Scientist: The site on this PASTA domain-containing protein from Actinomadura is mostly β-strand, with exposed hydrophobic side chains among charged ones. How does a minibinder cover the greasy part while accommodating the charges?

The target sequence is: MSGDGLMRTEHPEVAAEKVAACARDIADALNGYGVLGKAPEDVSPQPCDEVEVANPVSGEPAEAASRPWFVDYSPYVMMYIDYADLKTPDDVRPALAQVGARLADMGWTPRTASVDANELVIEAPGGGYGAVIGGIVLGDGQPRVTVIVSSPCLRHPGETAQET

The starting binder, 85 residues long, is: LYARLRFFIYLKVAFDELEKKYEGGSRFEIIYARSEDGNYHFEVKLINEKNKKIYDLEITLSFDKSKGLKELDKLLEELAKLLKQ

Predicted starting complex, target first:
């Protein structure tokens, strides 16, 4: 293993661009069934682990973080999370099938279908970035396709010297 | 990949439905989520749009997808009763 541990170092702006690119691919793949409401660039960072422990980050200028999100911690994960309304419940499976097929044509690799086949777990080309795309019907019966894009757990290049 | 993220988006969908159903009443914001002892814990703010009062909610859902979805259905019933006030 490398001396810097098991996770890659990547600047949050680069991760945001990659997540946005993934979200754009999914929005394109869903075309004809539904529209994602958030712009692909509307990404959300958070601490990598489920525990709220994060290392402080130095050297990040405020002007370089002019986006609505700011990462001054490490490690982090970059995400895009949204959903699209579908017209009828019968659209759920065809929409997931179309998205899966179109993403595969773009070089994405499907991993595992869910037990009920209403979920697509798929990995973007280039390794580590991926998505969970699912169908859900809650409450009033409105069918939806849900989209979660995520980076891998990433180290911030401005991370202060810490043991990992 | 991220089971926590599934429940994050499920909560977002559910909250959007409640906000629509109780038009002009309240808005939900998910503040953060963490995992502990086989459960996801979500800190949520419920904002009453009429009087701008903010209520802090803590929502706990099991790691198990089936159990977590049942807990979510029950939560939606409880929140609907609260919003009828």
């Amino acid at each position: 293993m490398s001396g810097d541990g098991l996770m890659r170092t990547e600047h949050p702006e680069v991760a945001a661009e990659k997540v946005a690119a993934c979200a754009r691919d999914i929005a394109d793949a869903l075309n004809g069934y539904g529209v994602l409401g958030k712009a692909p660039e509307d990404v959300s960072p958070q601490p990598c682990d489920e525990v709220e422990v994060a290392n402080p980050v130095s050297g990040e200028p405020a002007e370089a973080a002019s986006r609505p999100w700011f990462v001054d911690y490490s490690p982090y994960v970059m995400m895009y999370i949204d959903y699209a309304d579908l017209k009828t419940p019968d659209d759920v499976r065809p929409a997931l099938a179309q998205v899966g097929a179109r993403l595969a044509d773009m070089g994405w690799t499907p991993r595992t279908a869910s037990v009920d086949a209403n979920e697509l777990v798929i990995e973007a080309p280039g390794g580590g970035y991926g998505a969970v795309i699912g169908g859900i019907v809650l409450g009033d019966g409105q069918p939806r396709v849900t989209v979660i894009v995520s980076s891998p757990c990433l180290r911030h290049p401005g991370e202060t010297a810490q043991e990992t | 990949l991220y089971a926590r993220l599934r429940f994050f988006i499920y909560l977002k969908v559910a909250f959007d439905e409640l906000e629509k159903k109780y038009e002009g009443g309240s808005r939900f914001e998910i503040i953060y989520a963490r995992s502990e002892d086989g459960n996801y814990h979500f800190e949520v703010k419920l904002i009453n749009e009429k009087n701008k009062k903010i209520y802090d909610l803590e929502i706990t859902l099991s790691f198990d997808k089936s159990k977590g979805l049942k807990e979510l259905d029950k939560l939606l019933e409880e929140l609907a009763k609260l919003l009828k006030q």

Colleague: It begins by laying its first helix across the strands. Binder L5, F8, I9, Y10 and V13 cover a surface that includes target M79, I81, Y83, I136, L138 and I148. Binder R6 and K65 form salt bridges with target E119, and binder E17 with target R144. All structures and outcomes here are computed, with binding judged from predicted interfaces rather than measured.

Scientist: What happens with R34K and S35V, in the binder's first strand?

Colleague: The pair is predicted to be neutral, so the starting design stays. R34 has no consistent partner and S35 only grazes target E50, while K34 and V35 both brush target V51. Binder Y10 gains target T146 and binder L69 gains target I136, without a net benefit.

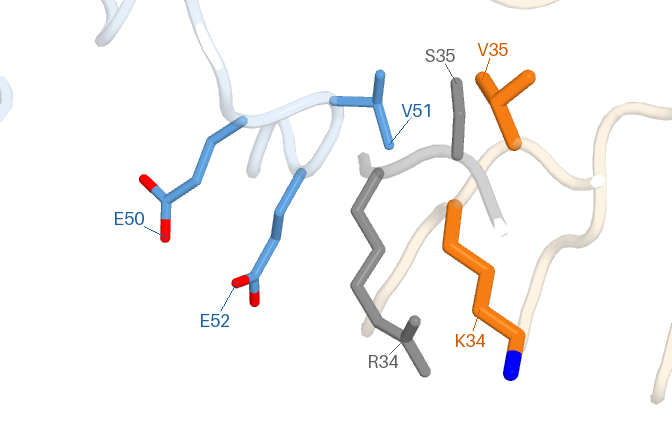
Binder swaps S35V and R34K near target E50, V51 and E52, with old side chains in gray, new ones in orange and target residues in blue. Throughout, dashed lines are the polar contacts of just the one model drawn; the text goes by what most predictions agree on, which may be fewer bonds.

Scientist: How about Y2P with R27K?

Colleague: That candidate is predicted to impair binding and is dropped. Binder Y2, just before the first helix, lightly touches target S150. Proline loses that contact, and the binder settles differently. Strand position 27 stays clear of the target with either side chain. The lost contact seems too light to explain the result.

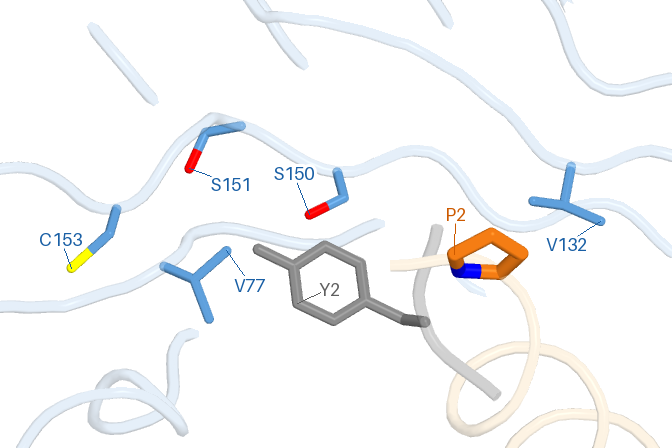
Binder swap Y2P near target V77, V132 and S150.

Scientist: And I9L with V13R, in the first helix?

Colleague: These swaps are predicted to be strongly deleterious. In the starting design, I9 rests against target I81, D82, T146 and I148, and V13 against target Y83, L138 and R144. The candidate has no reliable placement, so its new contacts are unknown. An arginine beside target R144 could bring both crowding and repulsion, though leucine's different branching may also matter.

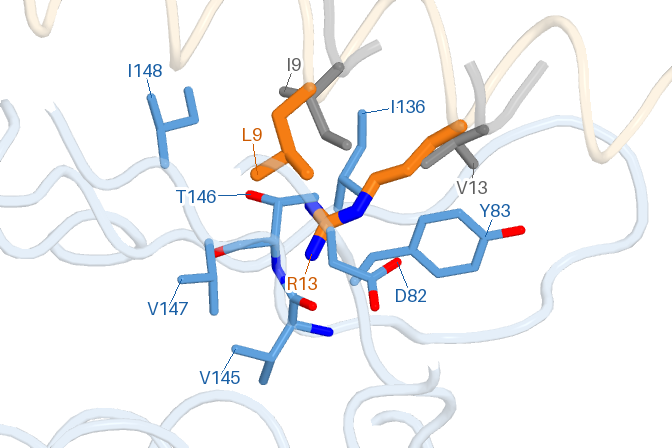
Binder swaps I9L and V13R, laid onto the earlier design's pose, near target Y83, I136, T146 and I148.

Scientist: What if position 13 stays hydrophobic, with V13L and A14K?

Colleague: Binding is predicted to be greatly impaired, again without a trustworthy arrangement. Leucine may be too long for valine's place among target Y83, L138 and R144. But binder A14 skims target L138, and a long, charged lysine there could also be responsible.

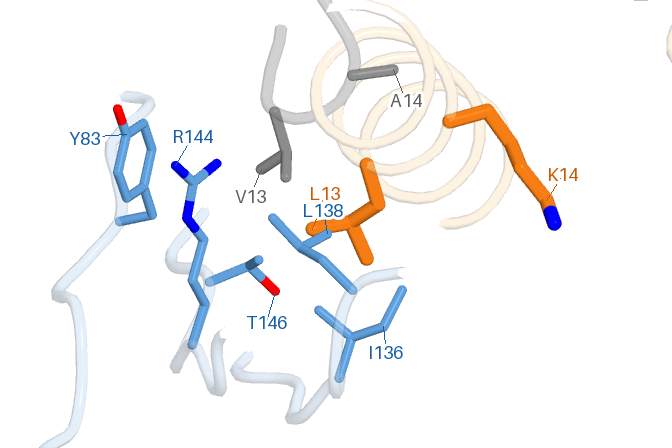
Binder swaps V13L and A14K near target Y83, L138 and R144.

Scientist: What about R4F with V13E?

Colleague: The prediction is strongly deleterious, and the binder's position is unresolved. Glutamate could in principle pair with target R144, but it also brings charge against target L138, where valine offers a nonpolar surface. R4F, meanwhile, removes a positive side chain that lightly contacts target Q46 and D49. Either could contribute.

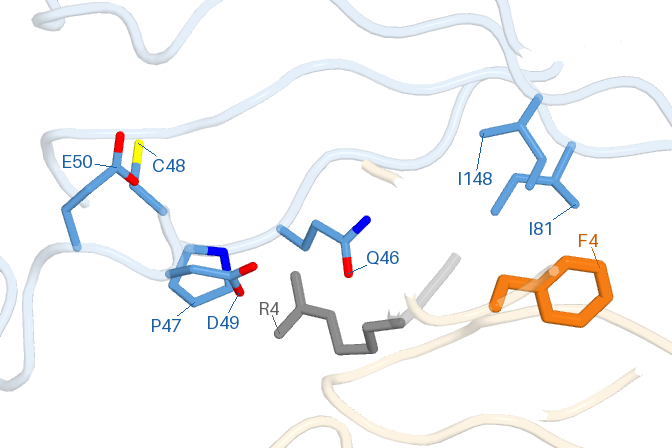
Binder swap R4F near target Q46, D49 and E50.

Scientist: How do Y10F and V13N fare?

Colleague: Together they are predicted to impair binding severely, with no dependable complex to inspect. Binder Y10 lies against target I136, and phenylalanine keeps its ring while losing the hydroxyl. Asparagine is near valine's size but polar, so I suspect it more, although the swaps aren't separated.

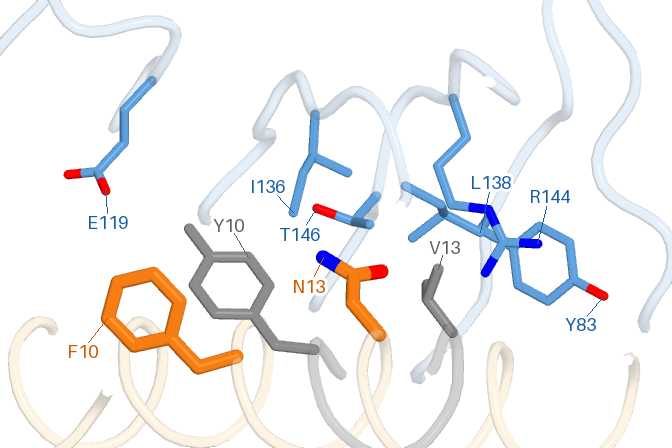
Binder swaps V13N and Y10F near target Y83, I136, L138 and R144.

Scientist: And alanine at both positions, Y10A and V13A?

Colleague: This too is predicted to be strongly deleterious, leaving no credible docking. Trimming both side chains presumably uncovers target I136 and L138. Larger, smaller, polar and charged replacements for V13 all accompany large losses, which suggests that valine's shape and hydrophobicity both matter. Each comes with a second swap, so that remains an inference. The starting design is still the best design so far.

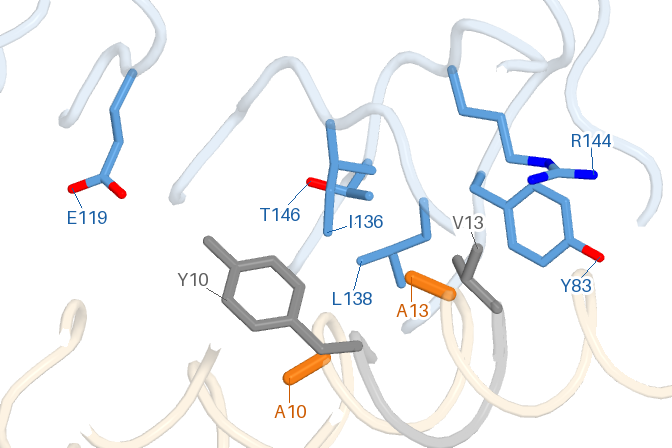
Binder swaps V13A and Y10A, laid onto the earlier design's pose, near target Y83, I136 and L138.

Scientist: What do L5M and K12W do along that helix?

Colleague: Their predicted effect is neutral, and neither is kept. Flexible M5 retains leucine's contacts with target M79 and I148 and reaches I81. W12 leans on target D82 and Y83, which lysine only skims. The binder moves, bringing its L1 to target M79 and its R4 to target E50 and a hydrogen bond with the D49 backbone. More contact doesn't necessarily make a better fit.

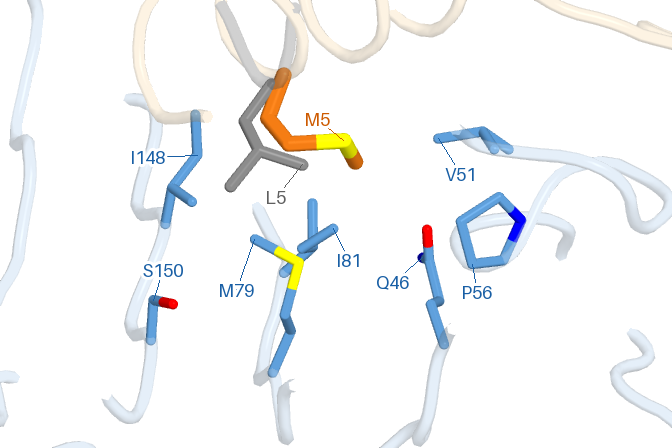
Binder swap L5M near target M79, I81 and I148.

Scientist: What about E17Q and Y32M?

Colleague: They are predicted to leave binding about the same, so neither carries forward. Binder E17 pairs with target R144 but also sits near negatively charged target D140. Glutamine rests against D140 and gives up both the attraction and the repulsion, which may cancel. In the strand, M32 just reaches target P47, where tyrosine has no regular contact.

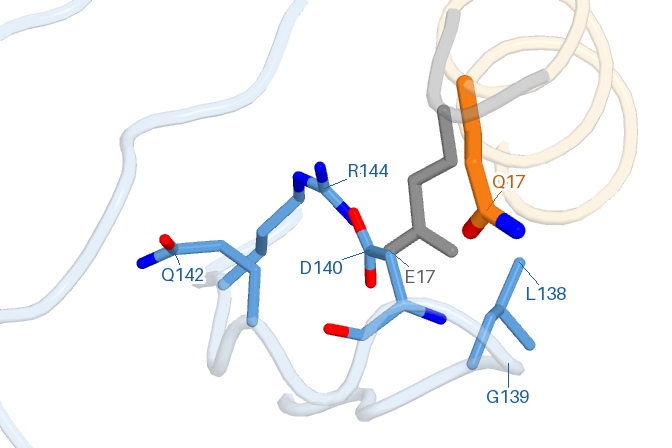
Binder swap E17Q near target D140 and R144.

Scientist: And I9G with K12Q?

Colleague: This candidate is predicted to improve binding greatly and becomes the best design so far. G9 only grazes target I81, T146 and I148, which isoleucine presses against. Q12 now nestles against target I81 and Y83, where lysine has only light contact with D82 and Y83. Binder F8 gains target M79, Y10 gains target T146, and E17 lies against target D140.

Glycine usually destabilizes a helix, but removing a side chain may let this one sit closer to the strands and engage its other residues. Uncharged glutamine may also suit target I81 better. Neither swap can take the credit alone.

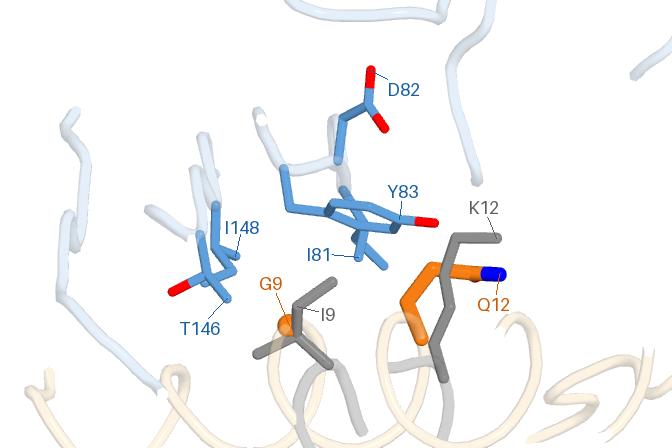
Binder swaps I9G and K12Q near target I81, Y83, T146 and I148.

Scientist: On that background, what do L1M and E17I give?

Colleague: They come out neutral in the prediction and aren't kept. Binder L1 covers target G130, A131 and V132, whereas methionine meets G130 and S150. I17 trades the salt bridge and nearby repulsion for contact with target L138, D140 and R144. The salt bridge appears replaceable here.

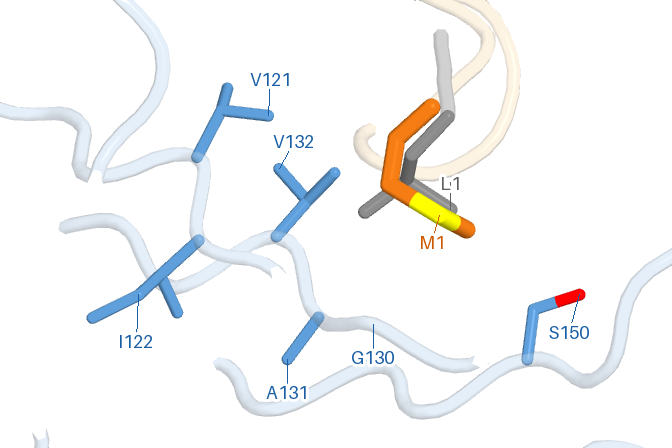
Binder swap L1M near target G130, A131, V132 and S150.

Scientist: What about combining Y2P with R34K?

Colleague: The combination is predicted to be beneficial and becomes the best design so far, retaining G9 and Q12. Position 2 brushes target V132 before and after, while K34 loses arginine's faint contact with target D49. Binder L5 gains target V132, and Q12 loses target Y83.

These contacts don't clearly explain the gain. Proline might help organize the start of the helix, but Y2P also appears in a deleterious pair on the starting design. Its effect may depend on the background or the accompanying swap.

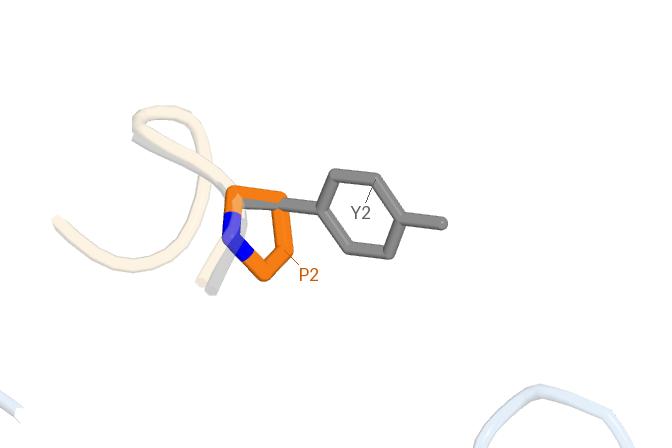
Binder swap Y2P, with no target residue close enough to be drawn.

Scientist: How does that design take F7A with E17I?

Colleague: A large impairment of binding is predicted, so both are discarded. Position 7 has no sustained target contact either way. I17 meets target Y83 and R144, without glutamate's salt bridge. The binder repositions: its L1 leaves target G130 and A131, its L5 gains target V77, and its R4 trades a salt bridge with target D49 for hydrogen bonds to the backbone of target P47 and C48.

F7 may support the binder's own fold. However, the neutral candidate containing E17I has a different background, so that swap isn't cleared.

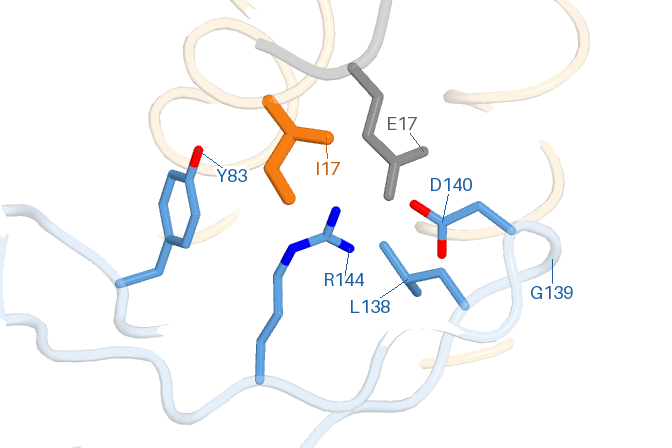
Binder swap E17I near target Y83, D140 and R144.

Scientist: And L1M with Y10L?

Colleague: That pair is predicted to be strongly deleterious and is set aside. M1 moves from target G130 and A131 to A131, V132, I148 and S150, while binder L5 loses target V132. L10 only skims target I136, T146 and I148, whereas tyrosine lies firmly against I136 and T146. Since L1M appears in a neutral pair earlier, losing the broad aromatic ring is the likelier cause, though it isn't isolated.

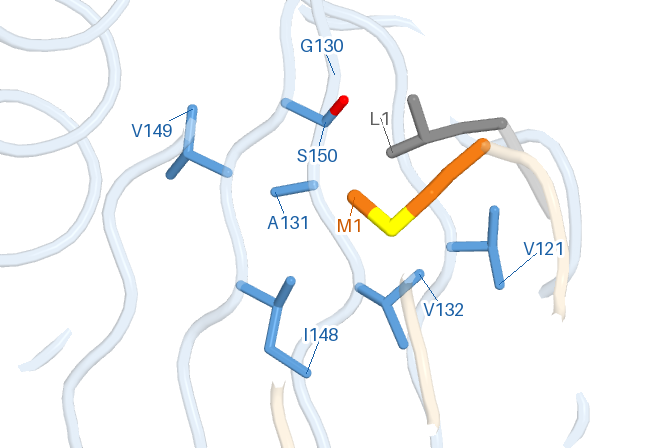
Binder swap L1M near target A131, V132, I148 and S150.

Scientist: What happens with E17I and L76D?

Colleague: Binding is predicted to be much impaired, and the best design so far stands. L76, in the binder's second helix, covers target L138, but aspartate only brushes target G139. I17 meets target Y83, L138 and R144, without the salt bridge. As the binder shifts, its L1 again loses target G130 and A131, and its R4 loses the salt bridge to target D49. New hydrogen bonds, from R4 to the target C48 backbone and Y10 to target E119, don't compensate.

Putting charge beside a hydrophobic residue is plausibly costly, but both candidates with E17I on this background shift similarly, so it may share the blame.

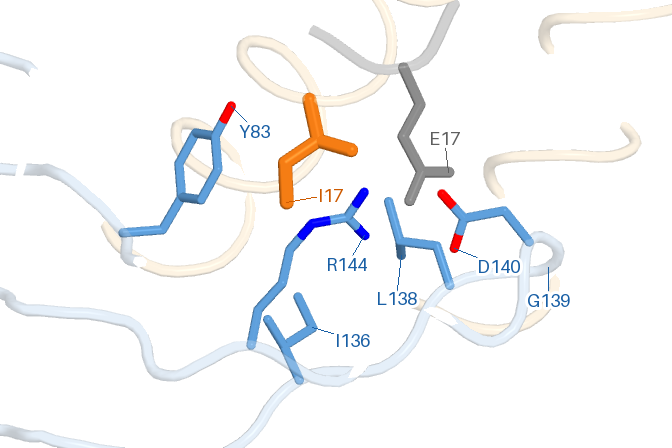
Binder swap E17I near target Y83, L138 and R144.

Scientist: Which design is best overall?

Colleague: The one carrying Y2P, I9G, K12Q and R34K. It is predicted to bind far better than the start, with a confidently modelled interface.

Its sequence is: LPARLRFFGYLQVAFDELEKKYEGGSRFEIIYAKSEDGNYHFEVKLINEKNKKIYDLEITLSFDKSKGLKELDKLLEELAKLLKQ

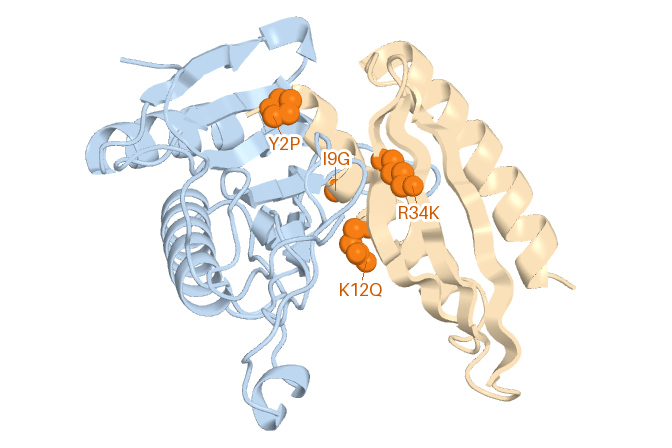
The final complex, with the target in pale blue, the binder in pale orange and side chains that differ from the start as orange spheres.

Scientist: So what does this target want from a binder?

Colleague: The predictions favor a helix fitted closely to the strands, with glycine at binder position 9 together with glutamine at 12, beside target I81. Around them, they favor compact, hydrophobic V13 against target Y83, L138 and R144, aromatic F8 over target M79 and I81, and aromatic Y10 over target I136 and T146. Binder leucines cover the margins: L1 and L5 on target G130 to V132, and L72 and L76 on target L138.

The favored design also pairs binder R4, R6 and E17 with target D49, E119 and R144, respectively, while binder D16 hydrogen-bonds to target Y83 and the binder's strand meets target Q46, P47 and D49.

With the caution that every swap comes in a pair, the predictions argue against replacing V13, shrinking F7 or Y10, or putting charge at 76, and they give no reward for extra contact alone.